Refining a minibinder against a single-stranded DNA-binding protein

The target is a single-stranded DNA-binding protein from an uncultured Fusobacterium species, and the binder is an 81-residue minibinder. All structures and binding effects described here are computed predictions, not measurements.

Target sequence: MNKTIFTGRLVKDVEFKDGEKKYARFTIAVNEKVGDKTNVYYANHIAFGPLAELVSKYLKKGSKVLVEGKFTQNQDKDKRDQISFVAEKVEFLDPKDKTQENGEFPF

Starting design: GREYPREGPGYYGPYVYDFDDGSILELFFDREYRLWYVFEHDRRTGRPYLAAFRTFREALRDYRRIKRRVLREIERERARQ

Computed backbone of the complex, before any changes:
Amino acid sequence: MNKTIFTGRLVKDVEFKDGEKKYARFTIAVNEKVGDKTNVYYANHIAFGPLAELVSKYLKKGSKVLVEGKFTQNQDKDKRDQISFVAEKVEFLDPKDKTQENGEFPF
Amino acid sequence: GREYPREGPGYYGPYVYDFDDGSILELFFDREYRLWYVFEHDRRTGRPYLAAFRTFREALRDYRRIKRRVLREIERERARQ
């Protein structure tokens, strides 16, 4: 089993690339309370295809999301520690009054 | 509500459900990325939902889960009126 589930807010706007394959990169800040402390972790995500289109269109810096995905690790030519999460499911958690009303979706 | 198929270039969607409150739920296959997707636009929250699955069976399970949830929510709202 390779499954990750995070909730958090985007640290910056989504980076979208529309080349041979569509993909989007985004990072969420995940807060975790441990006793009296709050730890913040940054989870770097990549999304492909329809999911990339949706996140690039509807998410921006500060957007709150639930993201399910999988852990992946790519090797750099010099390093082995390139960690990212492949998004498989995105649920938007911001209030309704903060969303696009037209509902223009890539599908 | 109404359930029907939809197809387009590179796209096969055996199930699209139009709910009476204007919400939409879709199950479709994207031929380019070769994954099954479940898409929901919830009129109550205005939030889209999208999930990708490797198999039809997984996507269908998610579609049916959401369909049942939204139908129950609509029925509850009507019972209050």
């Amino acid at each position: 089993m390779n499954k990750t589930i995070f909730t958090g807010r985007l640290v910056k706007d989504v980076e979208f690339k529309d080349g041979e394959k569509k993909y989007a990169r985004f990072t969420i800040a995940v807060n975790e309370k441990v006793g009296d402390k709050t730890n913040v972790y940054y989870a770097n995500h990549i999304a492909f295809g329809p999911l990339a289109e949706l996140v690039s269109k509807y998410l921006k810096k500060g957007s709150k999301v639930l993201v399910e995905g999988k852990f992946t690790q790519n090797q750099d030519k010099d390093k082995r520690d390139q960690i990212s999460f492949v998004a498989e499911k995105v649920e938007f958690l911001d209030p309704k009054d903060k969303t696009q009303e037209n509902g223009e979706f890539p599908f | 509500g109404r359930e029907y198929p939809r197809e387009g270039p590179g796209y096969y969607g055996p199930y699209v459900y139009d709910f009476d409150d204007g919400s939409i739920l879709e199950l479709f296959f994207d031929r380019e990325y070769r994954l099954w997707y479940v898409f929901e636009h919830d009129r109550r929250t205005g939030r889209p939902y999208l999930a990708a699955f490797r198999t039809f069976r997984e996507a269908l399970r998610d579609y049916r889960r959401i369909k049942r949830r939204v139908l129950r929510e609509i029925e509850r709202e009507r019972a209050r009126q």

The starting design pairs one strand with a target strand, through backbone hydrogen bonds from binder L50 and A52 to target V90 and E88. Binder P48 and L50 cover a hydrophobic patch around target L54, while binder F28, D30, Y33 and Y37 surround target P50. Below, residues belong to the binder unless marked as the target's. Each round starts from the parent sequence, the best design so far, and is compared with it.

1. R43T and R54Q replace two loop arginines: R43 grazes target K96, and R54 lies near the like-charged target K70. Predicted binding strength seems level with the parent sequence, which is kept. Neither new residue holds a steady contact, and removing these positive charges apparently brings no net benefit.

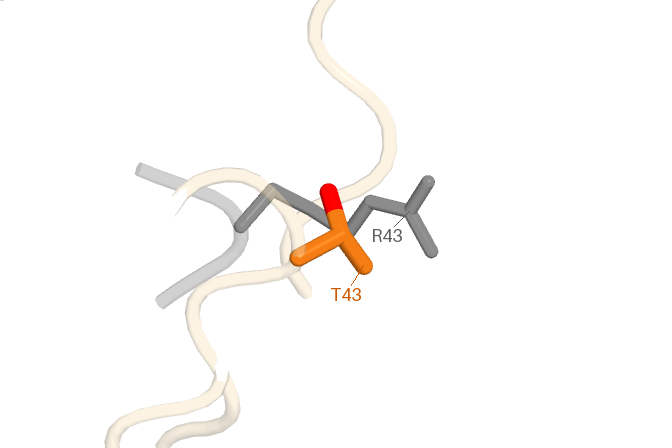
R43T, with the old binder overlaid on the new pose, the old side chain gray and the new one orange; target residues, blue in other close-ups, are too distant to appear. Here and below, any dashes link polar atoms that lie close in one sampled model; the discussion ignores those that don't recur across predictions.

2. L50M and A52R alter the pairing strand, where L50 touches target P50, L51, L54 and F107, and A52 meets target E88. With these substitutions, computed affinity climbs sharply, and the variant becomes the parent sequence. Both positions keep their partners and backbone bonds, and F39 gains contact with target L54. Flexible methionine may fit the patch better, and arginine may suit the acidic target E88, but their effects cannot be separated.

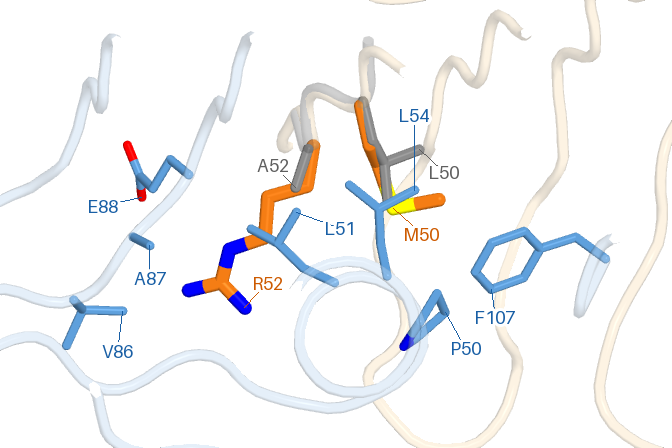
L50M and A52R beside target P50, L51, L54, E88 and F107.

3. Y33D replaces a ring lying against target K21, F48 and G49, and M50W enlarges the residue on the hydrophobic patch. The variant probably binds far less strongly, according to the prediction, and is dropped. No reliable bound arrangement emerges. Tryptophan may crowd the patch, and aspartate would offer little of tyrosine's packing surface.

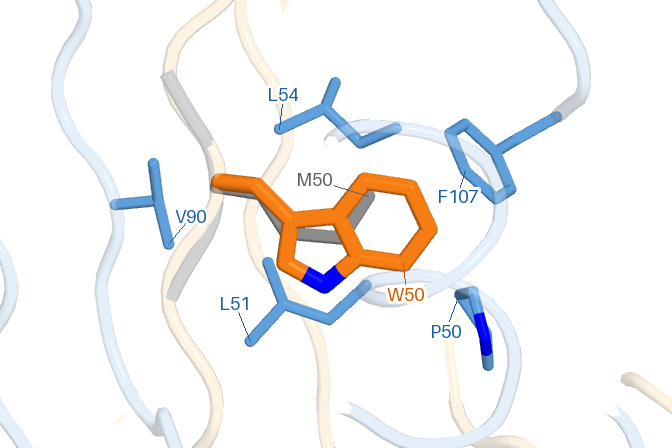
M50W, overlaid on the earlier design's pose, with target P50, L51, L54, V90 and F107.

4. Y37W and R47V change residues that rest on target P50 and F92, respectively. The binder is now predicted to bind much less readily, so the parent sequence stays. Both contacts survive and W37 also reaches target L51, though Y49 leaves target E91. These small shifts do not explain so large a loss.

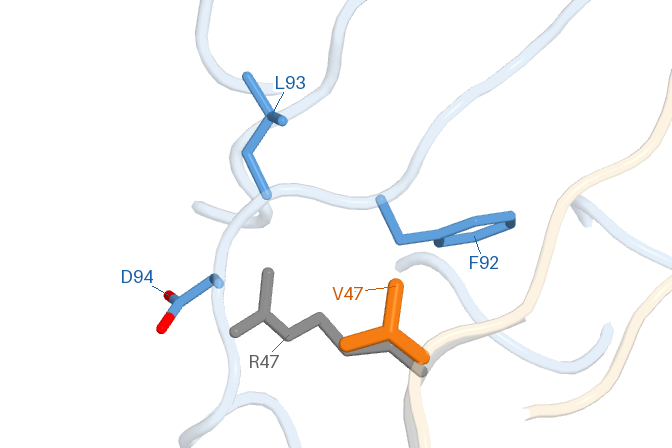
R47V beside target F92, L93 and D94.

5. E32Q alters a loop residue touching target K21, and Y49D replaces a ring lying across target K89 and E91. Modelled binding strength seems far lower than for the parent sequence, and the pair is discarded. Q32 and D49 form hydrogen bonds to the backbone of target E20 and F92, respectively. However, D49 puts a negative charge beside target E91, and that repulsion, with the lost ring, plausibly outweighs them.

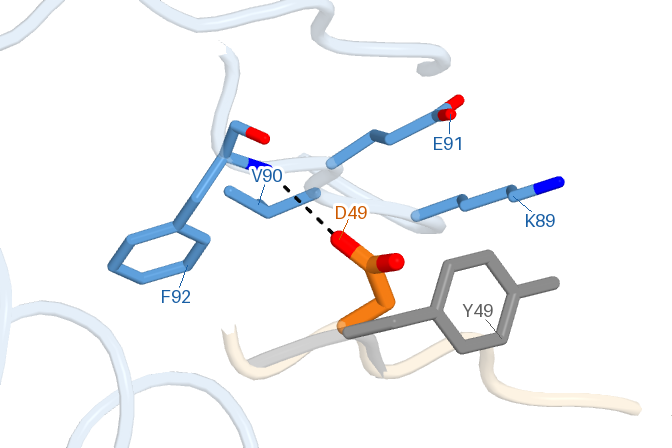
Y49D with target K89, V90, E91 and F92.

6. R47N and A51E change strand residues that touch target F92 and K89, respectively. Where both are made, predicted affinity is roughly preserved, and the parent sequence stands. Those contacts persist, N47 bonds to the backbone of target D94, and R52 forms a salt bridge with target E88. E51 also approaches the acidic target E68, which may cancel the gains.

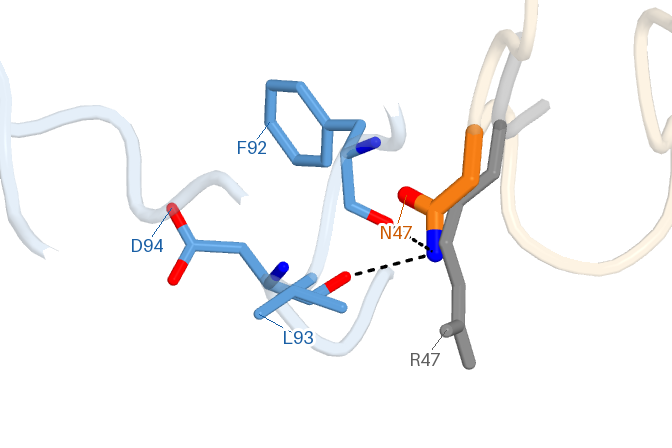
R47N beside target F92, L93 and D94.

7. E26D shortens a residue that only brushes target F107, and F28M replaces a ring packed against target P50 and F107. The variant is expected to bind far less strongly and is set aside. D26 remains peripheral, while M28 loses target P50. Aromatic rings stack well on proline, so that loss is a likely cause.

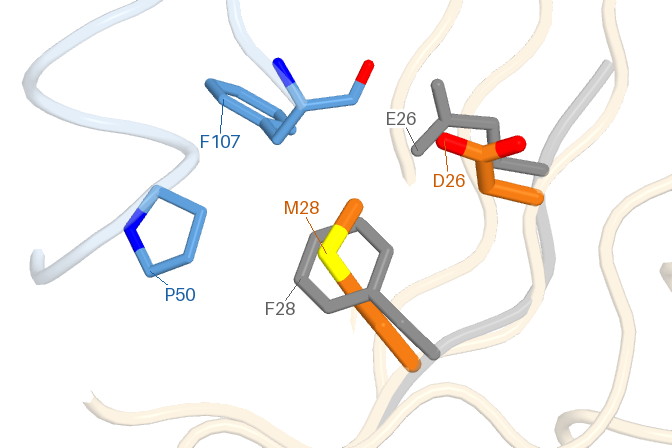
F28M and E26D with target P50 and F107.

8. H41R changes a residue resting on target Y58, and R52P changes one whose backbone pairs with target E88. The modelled binder now engages the target much less readily, and neither substitution is kept. Its placement is uncertain. Proline lacks an amide hydrogen and distorts strands, so disrupted pairing is a reasonable suspicion.

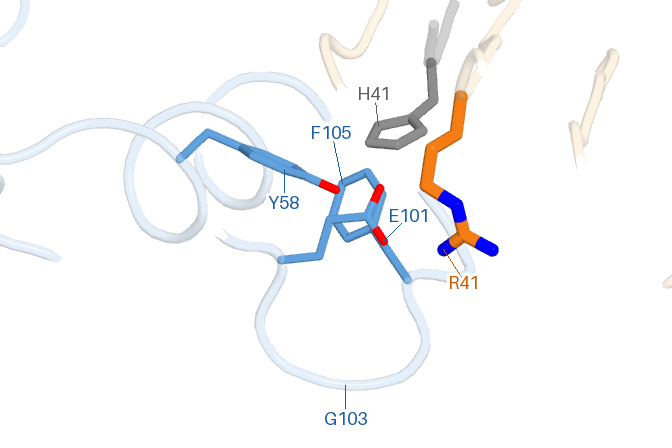
H41R with target Y58, E101, G103 and F105.

9. E26Q and F28L revisit the glutamate near target F107 and the ring on target P50 and F107. Computed binding strength seems far below that of the parent sequence, which is retained. Both new residues touch target F107, but L28 misses target P50. As with methionine, hydrophobicity alone appears unable to replace the ring.

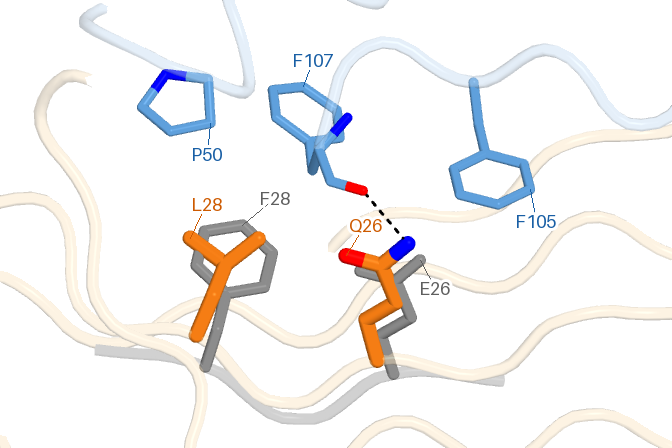
F28L and E26Q with target P50, F105 and F107.

10. E26M replaces the glutamate skimming target F107, while Y49D again removes the ring from target K89 and E91. With this pair, predicted affinity falls steeply, and the variant is dropped. There is no dependable pose to inspect. Y49D is shared with round 5, which suggests, without isolating it, that aspartate is unwelcome beside target E91.

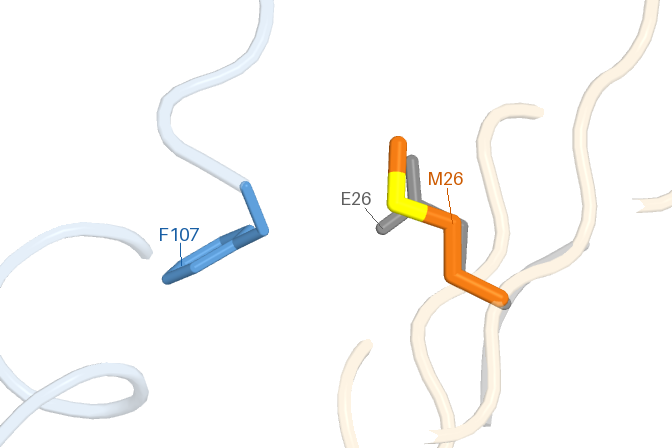
E26M, overlaid on the earlier design's pose, with target F107.

11. E26Y changes the same marginal neighbour of target F107, and R52E reverses the charge against target E88. The variant is predicted to bind about as strongly, so the parent sequence remains. Y26 lies against target F105 and F107, and E52 keeps its backbone bond and packing despite the like charge. Either charge matters little at position 52, or the tyrosine compensates.

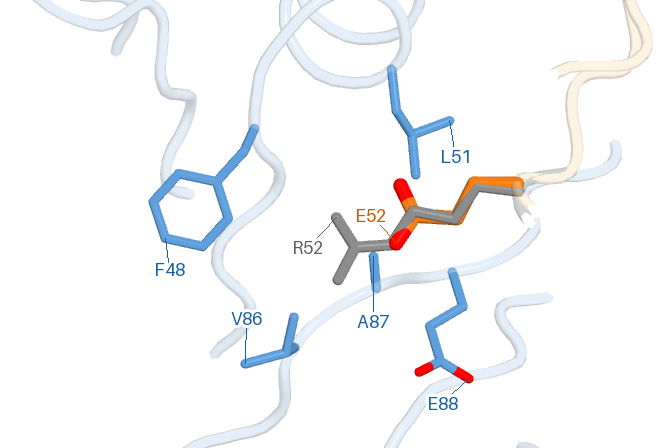
R52E with target F48, L51, V86, A87 and E88.

12. F28M removes the ring from target P50 and F107, and T45Q changes a loop residue in faint contact with target K96 and D97. The binder is now expected to bind far less readily, and both substitutions are discarded. The complex cannot be modelled with confidence, but the result fits the earlier losses on replacing F28.

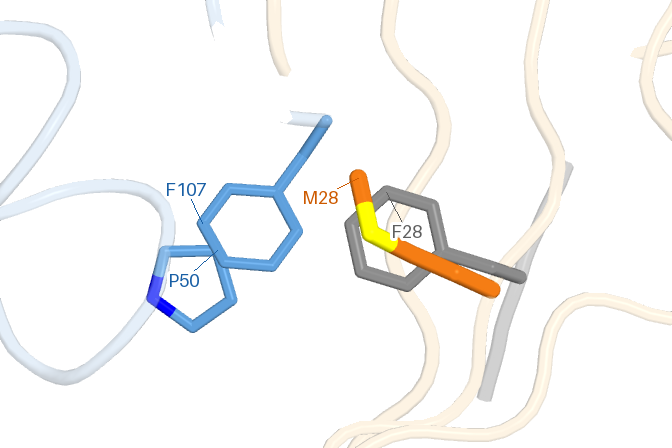
F28M with target P50 and F107.

13. Y37K replaces a ring on target P50, and R52E again reverses the charge at target E88. Predicted binding strength seems much lower than for the parent sequence, which stays. No trustworthy pose results. Since R52E is tolerated alongside E26Y, suspicion falls on placing lysine against the nonpolar proline, although R52E may contribute here.

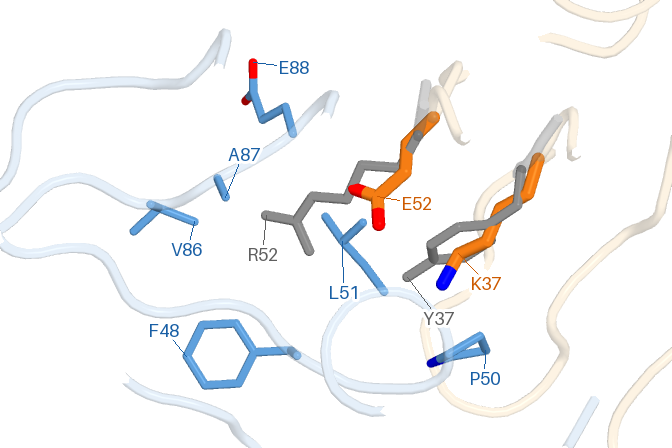
R52E and Y37K with target F48, P50, L51 and E88.

14. H41R and P48R alter neighbouring strands: H41 touches target Y58, and P48 touches target L54, Y58 and F92. Where both are made, modelled affinity climbs, giving a new parent sequence. R48 keeps target Y58 and F92 and adds a backbone hydrogen bond to the latter, while R41 merely grazes target Q100 and E101. R47 and R52 gain salt bridges to target E91 and E88. Replacing proline frees a backbone amide, which probably helps by extending the strand pairing.

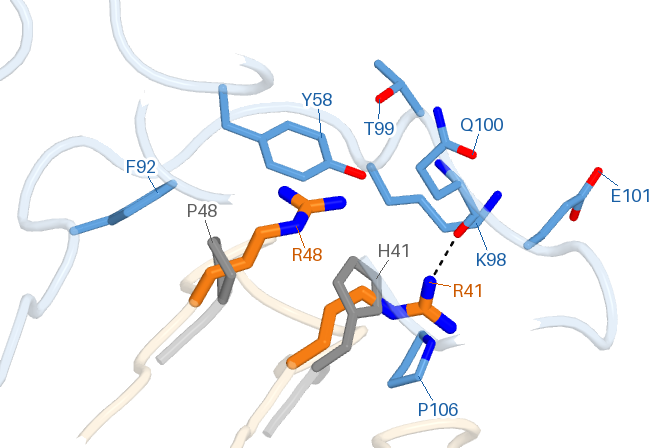
P48R and H41R with target Y58, F92, Q100 and E101.

15. R6K changes a residue at the fringe of target F105 and P106, and F28N replaces the ring now contacting target P50, F105 and F107. By prediction, the variant probably binds far less strongly, and it is not kept. Neither new residue holds on to the target. R6 had little contact to lose, so the missing ring is the likelier cause.

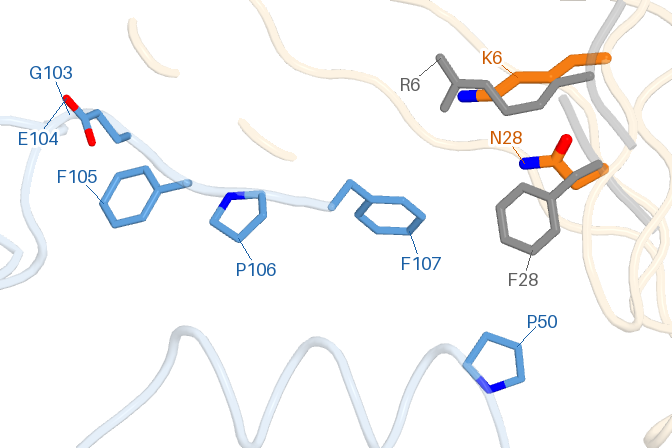
F28N and R6K with target P50, F105, P106 and F107.

16. E32D shortens a loop residue that brushes target E20 and K21, and F53Y adds a hydroxyl to a ring on target K89. The binder is predicted to bind much as before, leaving the parent sequence unchanged. D32 has no lasting contact, and Y53 adds a hydrogen bond to target K89. Competition from water may make that bond worth little.

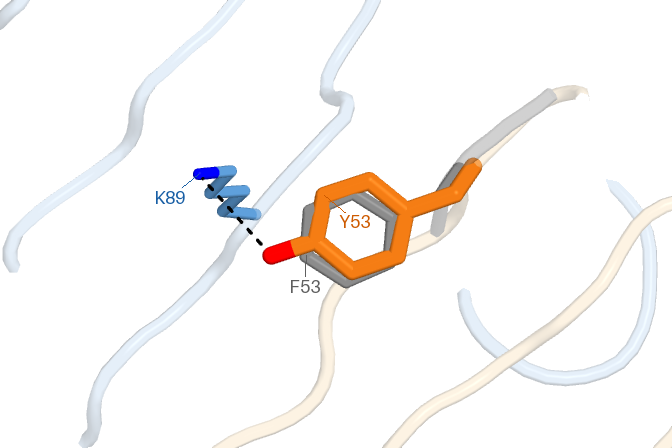
F53Y beside target K89.

17. F28N again takes the ring off target P50, F105 and F107, and F39Y modifies a ring touching target L54, P106 and F107. With these substitutions, computed affinity drops sharply, and the parent sequence is kept. N28 makes no steady contact, and Y39 retains only target L54. Lost packing on target P50 and the target's tail probably accounts for the decline.

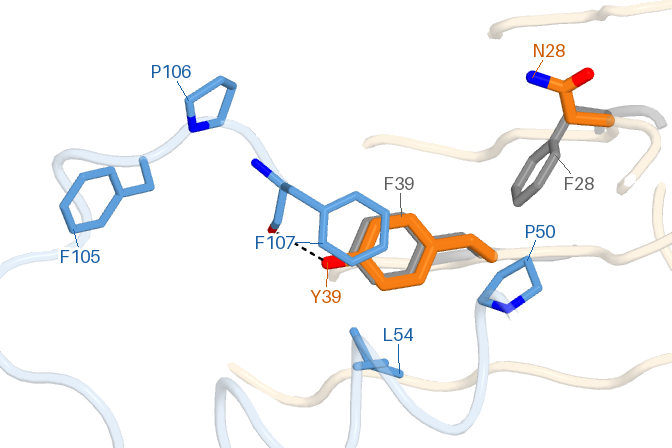
F39Y and F28N with target P50, L54, F105, P106 and F107.

18. I24V trims a residue with no stable target contact, and R48I replaces the arginine lying on target Y58 and F92. The variant is expected to bind more strongly and becomes the parent sequence. I48 keeps those contacts and the backbone bond, and also reaches target L54 and D94. R41 now bonds to target Y58, and G46 pairs with the backbone of target D94. V24 stays out of contact, so the likelier contributor is isoleucine, which suits both a strand and a hydrophobic patch.

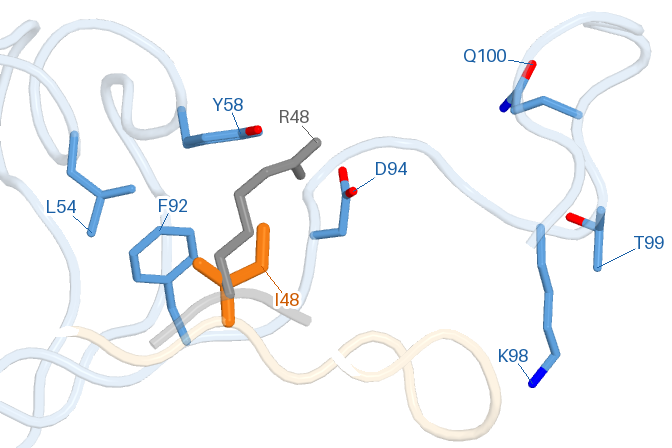
R48I with target L54, Y58, F92 and D94.

19. I48P and R52A restore two starting residues; I48 contacts target L54, Y58, F92 and D94, and R52 contacts target L51 and E88. The binder now binds far less readily in the prediction, and the reversions are dropped. P48 loses the backbone bond to target F92 and the packing on target L54 and D94, and G46 no longer pairs with target D94. A52 keeps only its backbone bond. Shorter pairing and thinner packing probably both contribute.

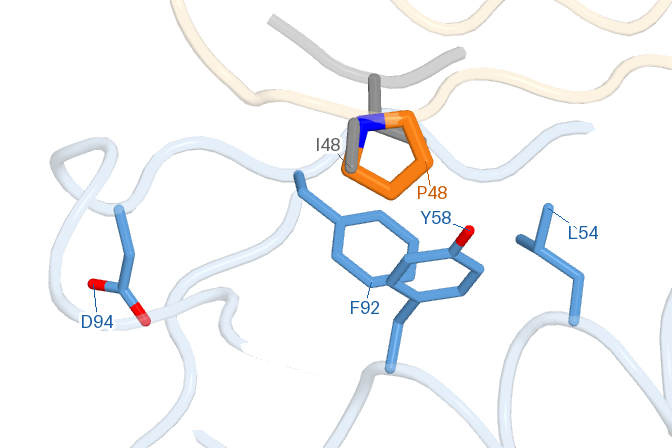
I48P with target L54, Y58, F92 and D94.

The best design overall comes from round 18. It carries I24V, H41R, P48I, L50M and A52R, has a confidently modelled interface, and is predicted to bind far better than the start.

Final design: GREYPREGPGYYGPYVYDFDDGSVLELFFDREYRLWYVFERDRRTGRIYMARFRTFREALRDYRRIKRRVLREIERERARQ

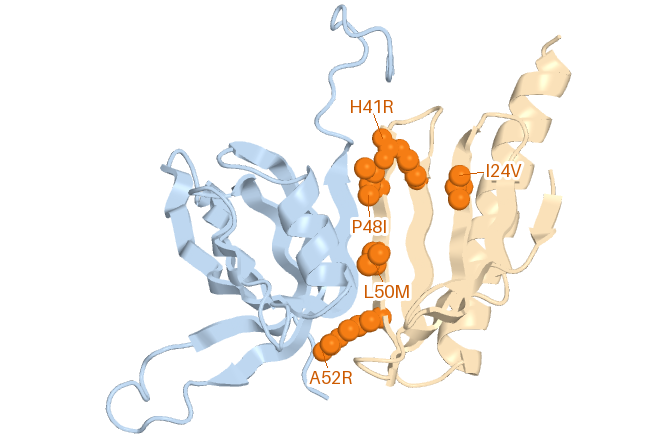
The whole final complex, with the target pale blue, the binder pale orange and the side chains that differ from the start as orange spheres.

The predictions favor a binder that pairs a long strand with the target, with backbone bonds from binder positions 46, 48, 50 and 52 to target D94, F92, V90 and E88. Along it, they favor isoleucine at 48 and methionine at 50 to cover the patch formed by target L51, L54, Y58 and F92. A long side chain at 52 appears useful, though it need not always be positive. Arginines at 41 and 47 complement target D94 and E91, without separate evidence that either is required.

Around target F48, G49 and P50, the predictions favor keeping the binder's aromatic F28, Y33 and Y37. The case is strongest for F28, since every variant replacing it fares far worse. They argue against proline at 48 or 52, aspartate at 33 or 49, tryptophan at 37 or 50, and lysine at 37. Because the substitutions come in pairs, each of these preferences remains an inference.